Variants of a minibinder against a Synechococcales fibrillin-domain protein

The target is the plastid lipid-associated protein/fibrillin conserved domain-containing protein from Synechococcales.

Target sequence: MFNAETILALEQSARSQGSEIQPTSLVGVWRLKQTWTRDGNRPSPGTDPLLRSLGAQFSLSSSDDGWEIVNQVVLGALQLRFEGPARLSGSRPLLVFHFHTVKLMLGGITLLNRSIPEPPRQRQPFFALIATTADGQWLTARGRGGGLALWMKSALPSQ

Starting binder: MSKKEKEVYKILKKMVNEIINKLYFMLEDLSKDAYEEEKEVLLEVKEIMLALLLKEARKAMRKS

In silico complex, binder last:
């Protein structure tokens, strides 16, 4: 389930027929489990240990205006948080997003709250979604830059 | 600045850069394509975060 060979096989199916991912299965908190290089032949050694040790997570939520993505990490009392819109596009689907706000907080006190200029649409990051389980316990995708990622759904309540 | 402090500074600078780029783009490859105005905002965050972490590291080194 968690090796690159399995993910590459699932990707071939998603490319030919779409992923069949139900959008509601994406709502929630996703913790990074593993990343791989573009070819899937080795893990990305800097990304996994550092981000996992910091409790890196992203969350997706939906509202009347569409989807919101939040990505954050906590380092002791220091919290770094990116927020912005997301959308689903096409049959894979692509999860296209950008962050329009960054917040840096220390002990709950906001030290920085800045707007980030929106990139042109052709430069916006996206995940080409590959697969999730029916119960939504894991999610895998290929990023725009070519890397592969695996997330596990958080058992903790989102907020 | 001592040799130990210079080494800690290099480690923290690299760590902050990796955290911010990877968190913002969520995969390493995307950070190389950041739009220039995005880079300016991200640089400000990196500088503030680095300064805070360096202050805490200096406190720890003096107390040990």
């Amino acid at each position: 389930m968690f090796n690159a060979e399995t993910i590459l096989a699932l990707e071939q199916s998603a490319r030919s027929q779409g992923s069949e991912i139900q959008p509601t299965s994406l709502v929630g908190v996703w913790r990074l489990k593993q990343t791989w290089t573009r070819d899937g032949n080795r893990p990305s050694p800097g990304t996994d240990p550092l981000l996992r040790s910091l409790g890196a997570q992203f969350s997706l939520s939906s509202s009347d205006d569409g989807w919101e993505i939040v990505n954050q990490v906590v380092l002791g009392a220091l919290q770094l948080r990116f927020e912005g819109p997301a959308r689903l596009s096409g049959s894979r689907p692509l999860l296209v997003f950008h962050f329009h706000t960054v917040k840096l907080m220390l002990g709950g006190i906001t030290l920085l709250n800045r707007s980030i200029p929106e990139p042109p649409r052709q430069r916006q990051p996206f995940f080409a979604l590959i697969a999730t389980t029916a119960d939504g316990q894991w999610l895998t995708a290929r990023g725009r830059g070519g890397g592969l990622a695996l997330w596990m759904k958080s058992a903790l309540p989102s907020q | 600045m001592s040799k130990k402090e210079k080494e800690v500074y290099k480690i923290l600078k690299k760590m902050v850069n990796e955290i911010i780029n990877k968190l913002y783009f969520m995969l390493e490859d995307l950070s190389k394509d950041a739009y220039e105005e995005e880079k300016e905002v991200l640089l400000e965050v990196k500088e503030i975060m680095l300064a805070l972490l360096l202050k805490e590291a200096r406190k720890a080194m003096r107390k040990s």

All structures and binding effects described here come from computation, not from measurement.

1. Problem: Leu52, in the binder's second helix, only grazes target Leu78, Leu104 and Leu111. What does p.Leu52Pro do? Solution: It is expected to reduce affinity greatly, so the starting design remains the parent, the design to beat. No reliable bound arrangement emerges. Proline lacks the backbone NH that a helix needs, so it probably disrupts the structure supporting neighbouring contacts.

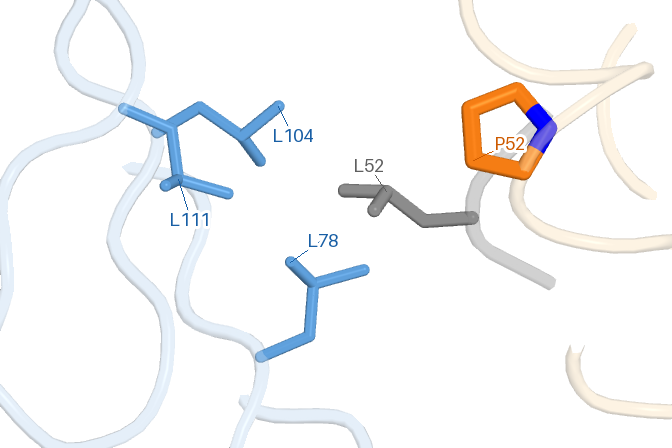
The p.Leu52Pro variant is laid onto the parent's pose, with the old side chain gray, the new one orange and target Leu78, Leu104 and Leu111 blue. Here and below, any dashes link polar atoms that lie close in one sampled model; the text goes by what most predictions agree on, which may be fewer bonds.

2. Problem: Tyr24, in the binder's first helix, rests against target Phe82, Phe99 and Ile116. How does p.Tyr24Leu fare? Solution: It is expected to hurt badly and is dropped. Leucine finds no lasting partner, the binder shifts, and its Leu23 loses a backbone hydrogen bond to target Asn71. New contacts elsewhere do not compensate. The aromatic ring likely supplies reach and surface that leucine lacks.

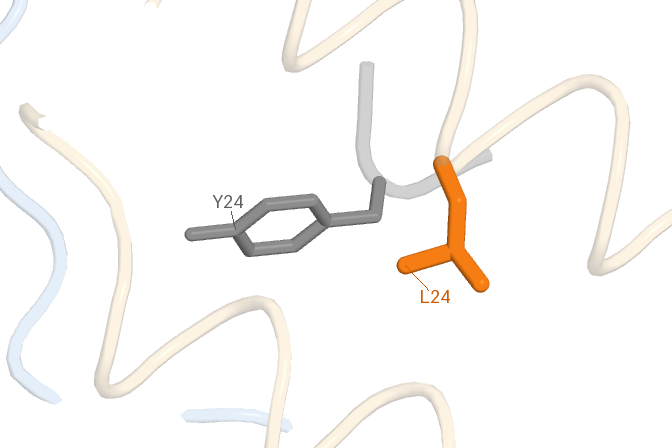
The p.Tyr24Leu site is shown with the parent laid onto the new pose and no target residue near enough to draw.

3. Problem: Asp29, in the binder's loop, lies against target Gly145. What follows from p.Asp29Thr? Solution: The mutation is expected to reduce affinity, and the parent stands. Threonine only brushes target Phe127 and Gly143 to Gly145, while the binder moves and again loses its Leu23 hydrogen bond. Aspartate often suits turns, and a branched replacement may favor a different loop shape.

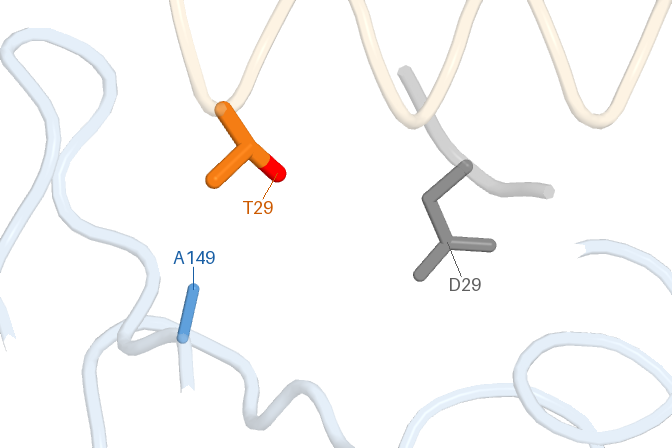
Target Ala149 appears near p.Asp29Thr, with the parent laid onto the new pose.

4. Problem: Glu37, in the binder's second helix, touches target Pro117. What happens when p.Glu37Phe puts a ring there? Solution: A large loss of affinity is expected, so glutamate stays. Phenylalanine meets target Ile116 instead, and binder Asp33 loses its backbone hydrogen bond to target Arg123. The bulky ring may disturb the fit along this stretch of the target.

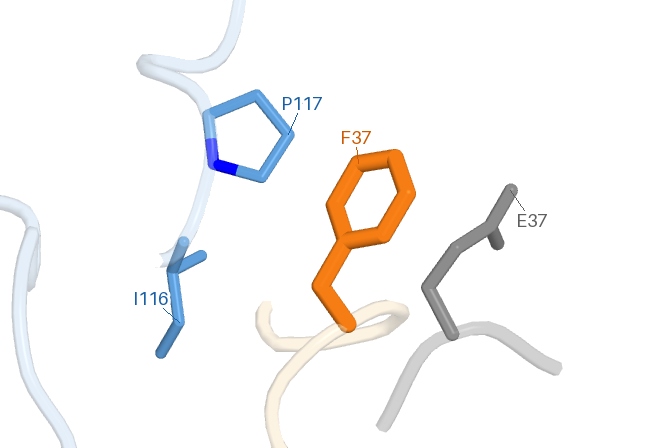
Target Ile116 and Pro117 accompany p.Glu37Phe, with the parent laid onto the new pose.

5. Problem: In the binder's second helix, Val45 sits against target Val102 and Leu112, while Leu53 skims target Leu78. What comes of p.Val45Lys/p.Leu53Glu? Solution: The pair is expected to hurt severely and is set aside. The binder cannot be placed with confidence. Burying lysine's charge among hydrophobic side chains is a plausible cause, although neither mutation is tested alone.

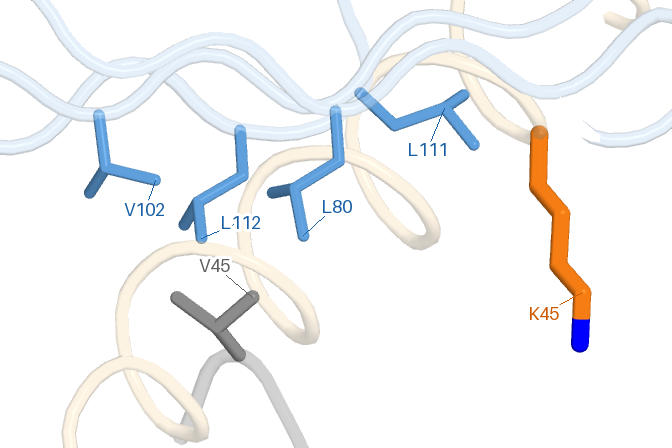
The p.Val45Lys site is laid onto the parent's pose among target Leu80, Val102, Leu111 and Leu112.

6. Problem: Leu23, in the binder's first helix, touches target Asn71, Gln72, Val73, Leu80 and Phe82, and its backbone hydrogen-bonds to Asn71. What is the effect of p.Leu23Pro? Solution: It is expected to reduce affinity and is not kept. The hydrogen bond survives, but the side-chain packing disappears and the binder shifts. Proline is probably too compact to cover these target strands, and it may also distort the helix.

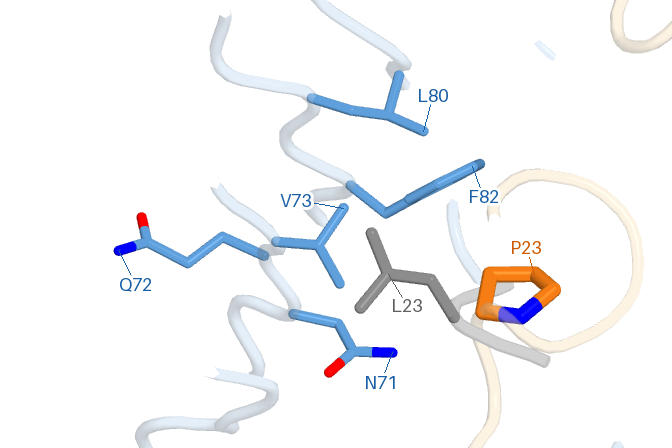
Target Asn71, Gln72, Val73, Leu80 and Phe82 surround p.Leu23Pro.

7. Problem: In the binder's first helix, Glu18 has no steady partner, while Leu23 covers the target patch around Val73, Leu80 and Phe82. How does p.Glu18Met/p.Leu23His compare with the parent? Solution: Together they are expected to hurt, and both are dropped. Met18 reaches target Thr47 and Leu50. His23 retains the backbone hydrogen bond but rests only against target Phe82. Reduced coverage of the patch may again be responsible, though the two effects cannot be separated.

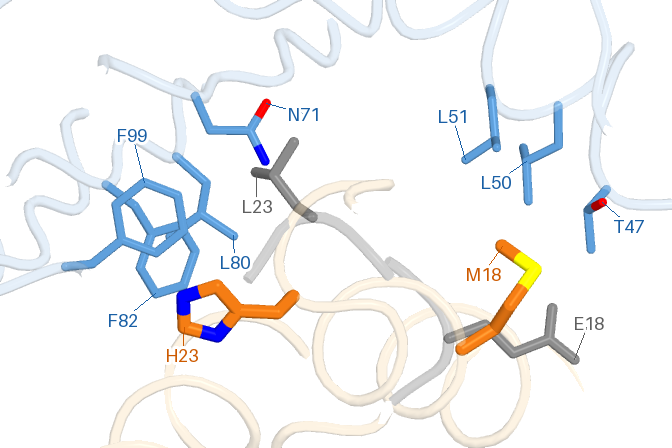
The p.Glu18Met/p.Leu23His pair is drawn with target Thr47, Leu50, Leu51, Asn71, Leu80, Phe82 and Phe99.

8. Problem: Binder Leu52 still makes only glancing contact with target Leu78, Leu104 and Leu111. What does p.Leu52Tyr do? Solution: It is expected to enhance affinity, and this variant becomes the parent. Tyrosine settles against target Leu78 and Leu106, and binder Met49 gains contact with target Leu80. The larger side chain likely spans a gap to these leucines while, unlike proline, preserving the helix.

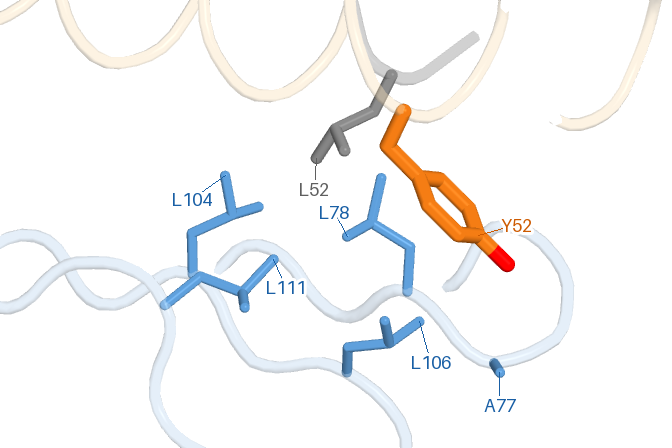
Target Ala77, Leu78, Leu104, Leu106 and Leu111 frame p.Leu52Tyr.

9. Problem: In this parent, Tyr35 of the binder's loop leans on target Pro120 and Arg123. How does p.Tyr35Ile fare? Solution: The mutation is expected to help and is carried forward. Isoleucine only skims target Pro117 to Pro120 and Arg123. However, binder Leu30 gains target Pro125, binder Asp33 forms a salt bridge with target Arg144, and binder Leu27 changes partners. Any benefit probably comes from the loop resettling, since the contacts at position 35 do not explain it.

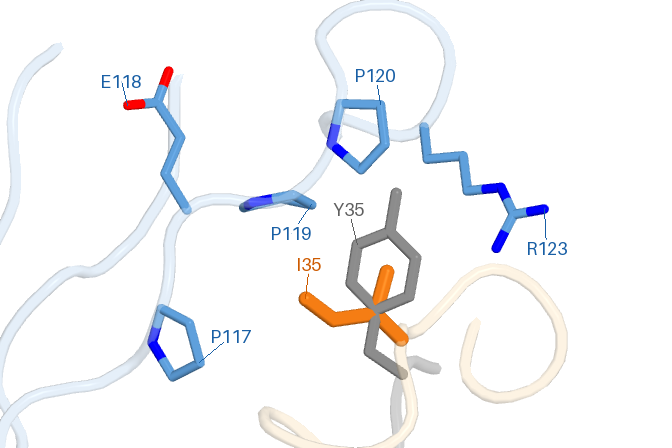
The p.Tyr35Ile site lies beside target Pro117, Glu118, Pro119, Pro120 and Arg123.

10. Problem: In the binder's loop, Glu28 hydrogen-bonds to the target backbone from Arg144 to Gly147, and Asp33 pairs with target Arg144. What follows from p.Glu28Ile/p.Asp33Arg? Solution: Affinity is expected to fall, so both acids stay. Ile28 touches target Pro125, Phe127, Gly143 and Arg144, but its side chain cannot accept hydrogen bonds. Arg33 brings a positive charge close to that same arginine. Either change could be costly, as this target loop seems suited to carboxylates.

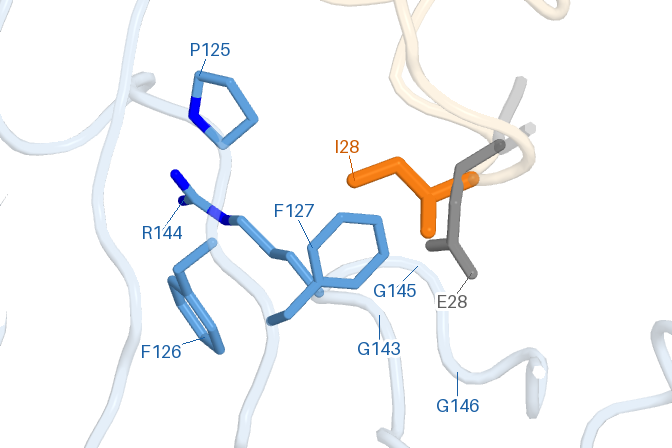
The p.Glu28Ile site is shown with target Pro125 to Phe127 and Gly143 to Gly146.

11. Problem: Binder Leu23 holds its patch around target Val73, and Met26 in the binder's loop contacts target Phe58, Ile69, Asn71, Phe97, Phe99 and Phe127. What comes of p.Leu23Met/p.Met26Gly? Solution: The combination is expected to enhance affinity and becomes the parent. Met23 keeps leucine's contacts and adds target Leu51, while Gly26 scarcely reaches target Phe97 and Phe127. Binder Lys22 gains a salt bridge to target Asp48. Methionine's reach or glycine's backbone freedom may outweigh the lost packing, but neither can be credited alone.

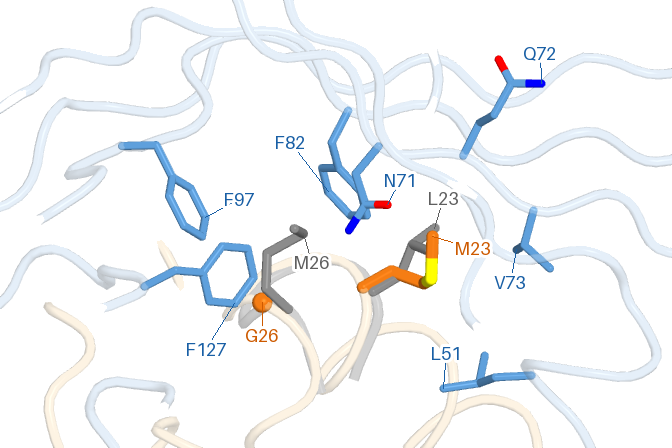
Target Leu51, Asn71, Gln72, Val73, Phe82, Phe97 and Phe127 are drawn around p.Leu23Met/p.Met26Gly.

12. Problem: Binder Asp33 pairs with target Arg144, and Ile48 in the binder's second helix meets target Leu104, Leu111 and Leu112. What is the effect of p.Asp33Glu/p.Ile48Val? Solution: This variant is expected to hurt, leaving the parent in place. Glu33 trades the salt bridge for a backbone hydrogen bond to target Arg123, and Val48 retains only target Leu104. Binder Glu28 also loses its bond to target Gly147. Both mutations preserve chemical character, so side-chain length likely matters at one or both sites.

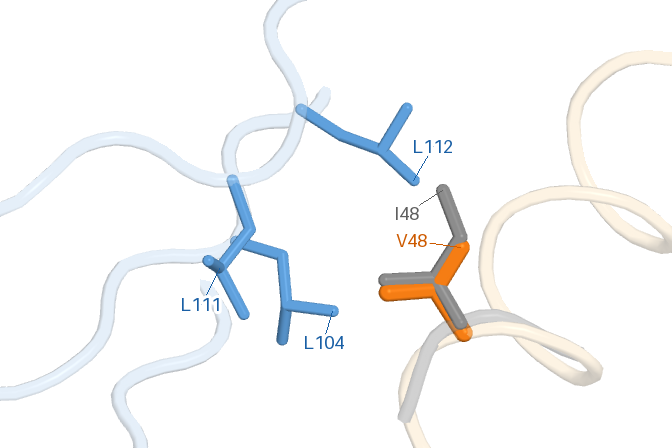
The p.Ile48Val site faces target Leu104, Leu111 and Leu112.

13. Problem: Binder Ile35 now rests against target Pro117. What happens with the smaller, polar side chain of p.Ile35Thr? Solution: Affinity is expected to stay about the same, and the parent keeps isoleucine. Threonine makes only faint contact with target Pro120 and Arg123. This suggests that direct packing from position 35 contributes little.

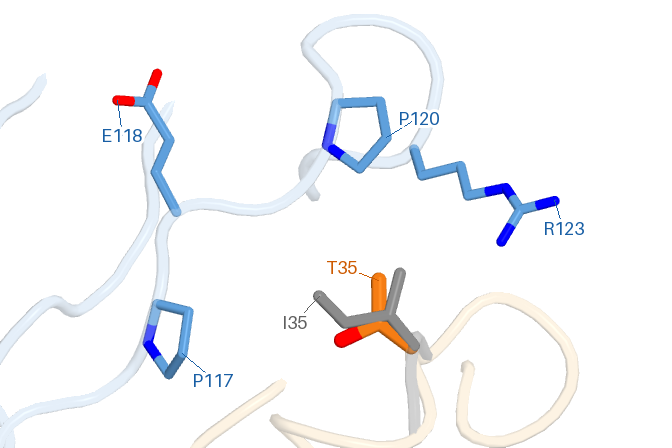
Target Pro117, Glu118, Pro120 and Arg123 appear beside p.Ile35Thr.

14. Problem: Binder Ile48 lies against target Leu104, Leu111 and Leu112. What does moving its branch point with p.Ile48Leu do? Solution: It is expected neither to help nor to hurt appreciably, so the parent is unchanged. Leucine keeps target Leu104 and Leu112 but releases Leu111. This hydrophobic surface apparently accepts either shape at this size.

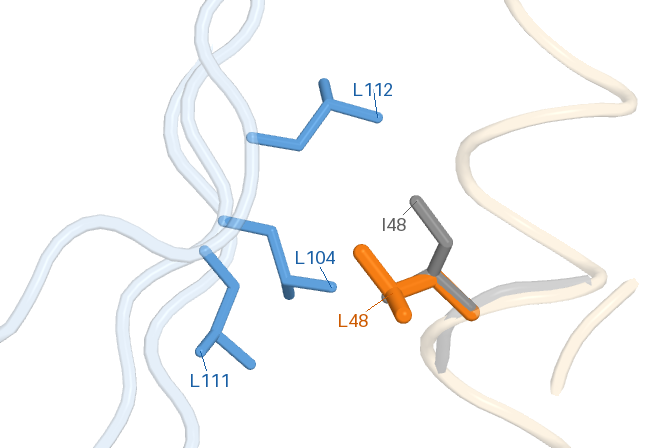
Target Leu104, Leu111 and Leu112 border p.Ile48Leu.

15. Problem: Binder Met23 spans target Leu51, Asn71, Gln72, Val73, Leu80 and Phe82. How does p.Met23Gln compare? Solution: Little change in affinity is expected, and methionine is retained. Glutamine still touches target Leu51, Val73, Leu80 and Phe82, keeps the backbone bond to Asn71, and adds a hydrogen bond to the backbone of Gln72. Taken with proline and histidine, this suggests that covering the patch matters more than being strictly nonpolar.

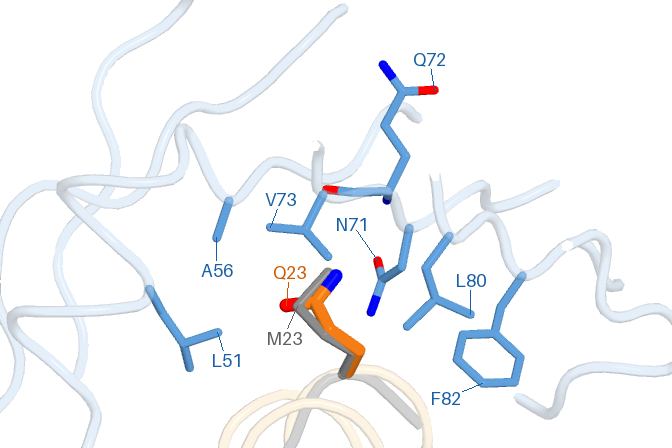
The p.Met23Gln site sits among target Leu51, Ala56, Asn71, Gln72, Val73, Leu80 and Phe82.

16. Problem: Ile20, in the binder's first helix, lightly brushes target Leu80 and Phe82. What follows from p.Ile20Val? Solution: It is expected to enhance affinity and is adopted. Valine touches the same residues just as lightly, so local contacts do not explain the result. Elsewhere, binder Glu18 hydrogen-bonds to target Thr47, the backbone of binder Gly26 bonds to target Asn71, and binder Leu27 exchanges target Trp151 for Thr35. The smaller side chain may let the helix and loop seat differently.

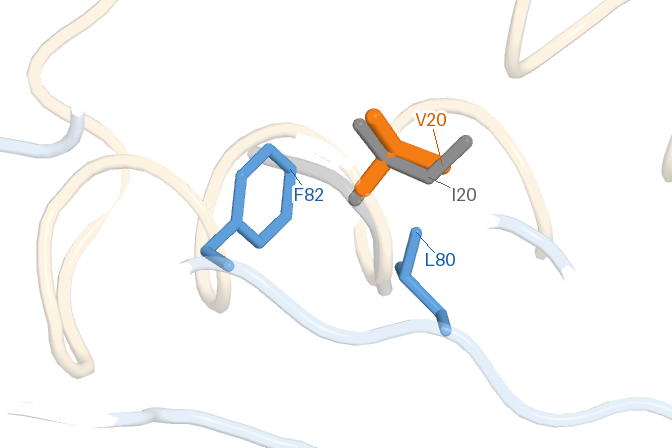
Target Leu80 and Phe82 are shown next to p.Ile20Val.

The best design overall is variant 16, which carries p.Ile20Val/p.Leu23Met/p.Met26Gly/p.Tyr35Ile/p.Leu52Tyr. Its interface is modelled with confidence, and it is predicted to bind far better than the starting design.

Final binder: MSKKEKEVYKILKKMVNEIVNKMYFGLEDLSKDAIEEEKEVLLEVKEIMLAYLLKEARKAMRKS

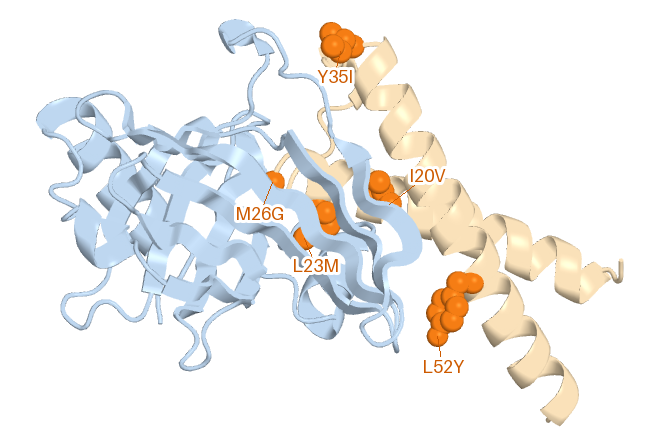
The whole final complex shows the target in pale blue and the binder in pale orange, with side chains that differ from the start as orange spheres.

What, then, does this target want from a binder? The predictions favor two intact helices covering its hydrophobic strands. On the binder's first helix, they favor an aromatic residue at 24 and a side chain at 23, such as methionine or glutamine, that reaches across target Leu51, Val73, Leu80 and Phe82. Valine is preferred to isoleucine at binder position 20. On the second helix, they favor nonpolar Val45, isoleucine or leucine at 48, and tyrosine at 52 against target Leu78 and Leu106.

In the binder's loop, the predictions favor keeping the acids: Glu28 for the target backbone from Arg144 to Gly147, with Asp29 and Asp33 alongside it. Gly26 is favored in combination with Met23, and position 35 does better with isoleucine or threonine than with tyrosine. The changes to avoid in the binder are proline in the helices, leucine at 24 and phenylalanine at 37. On the less direct evidence of paired mutations, the predictions also disfavor a charge at 45 and a positive residue facing target Arg144.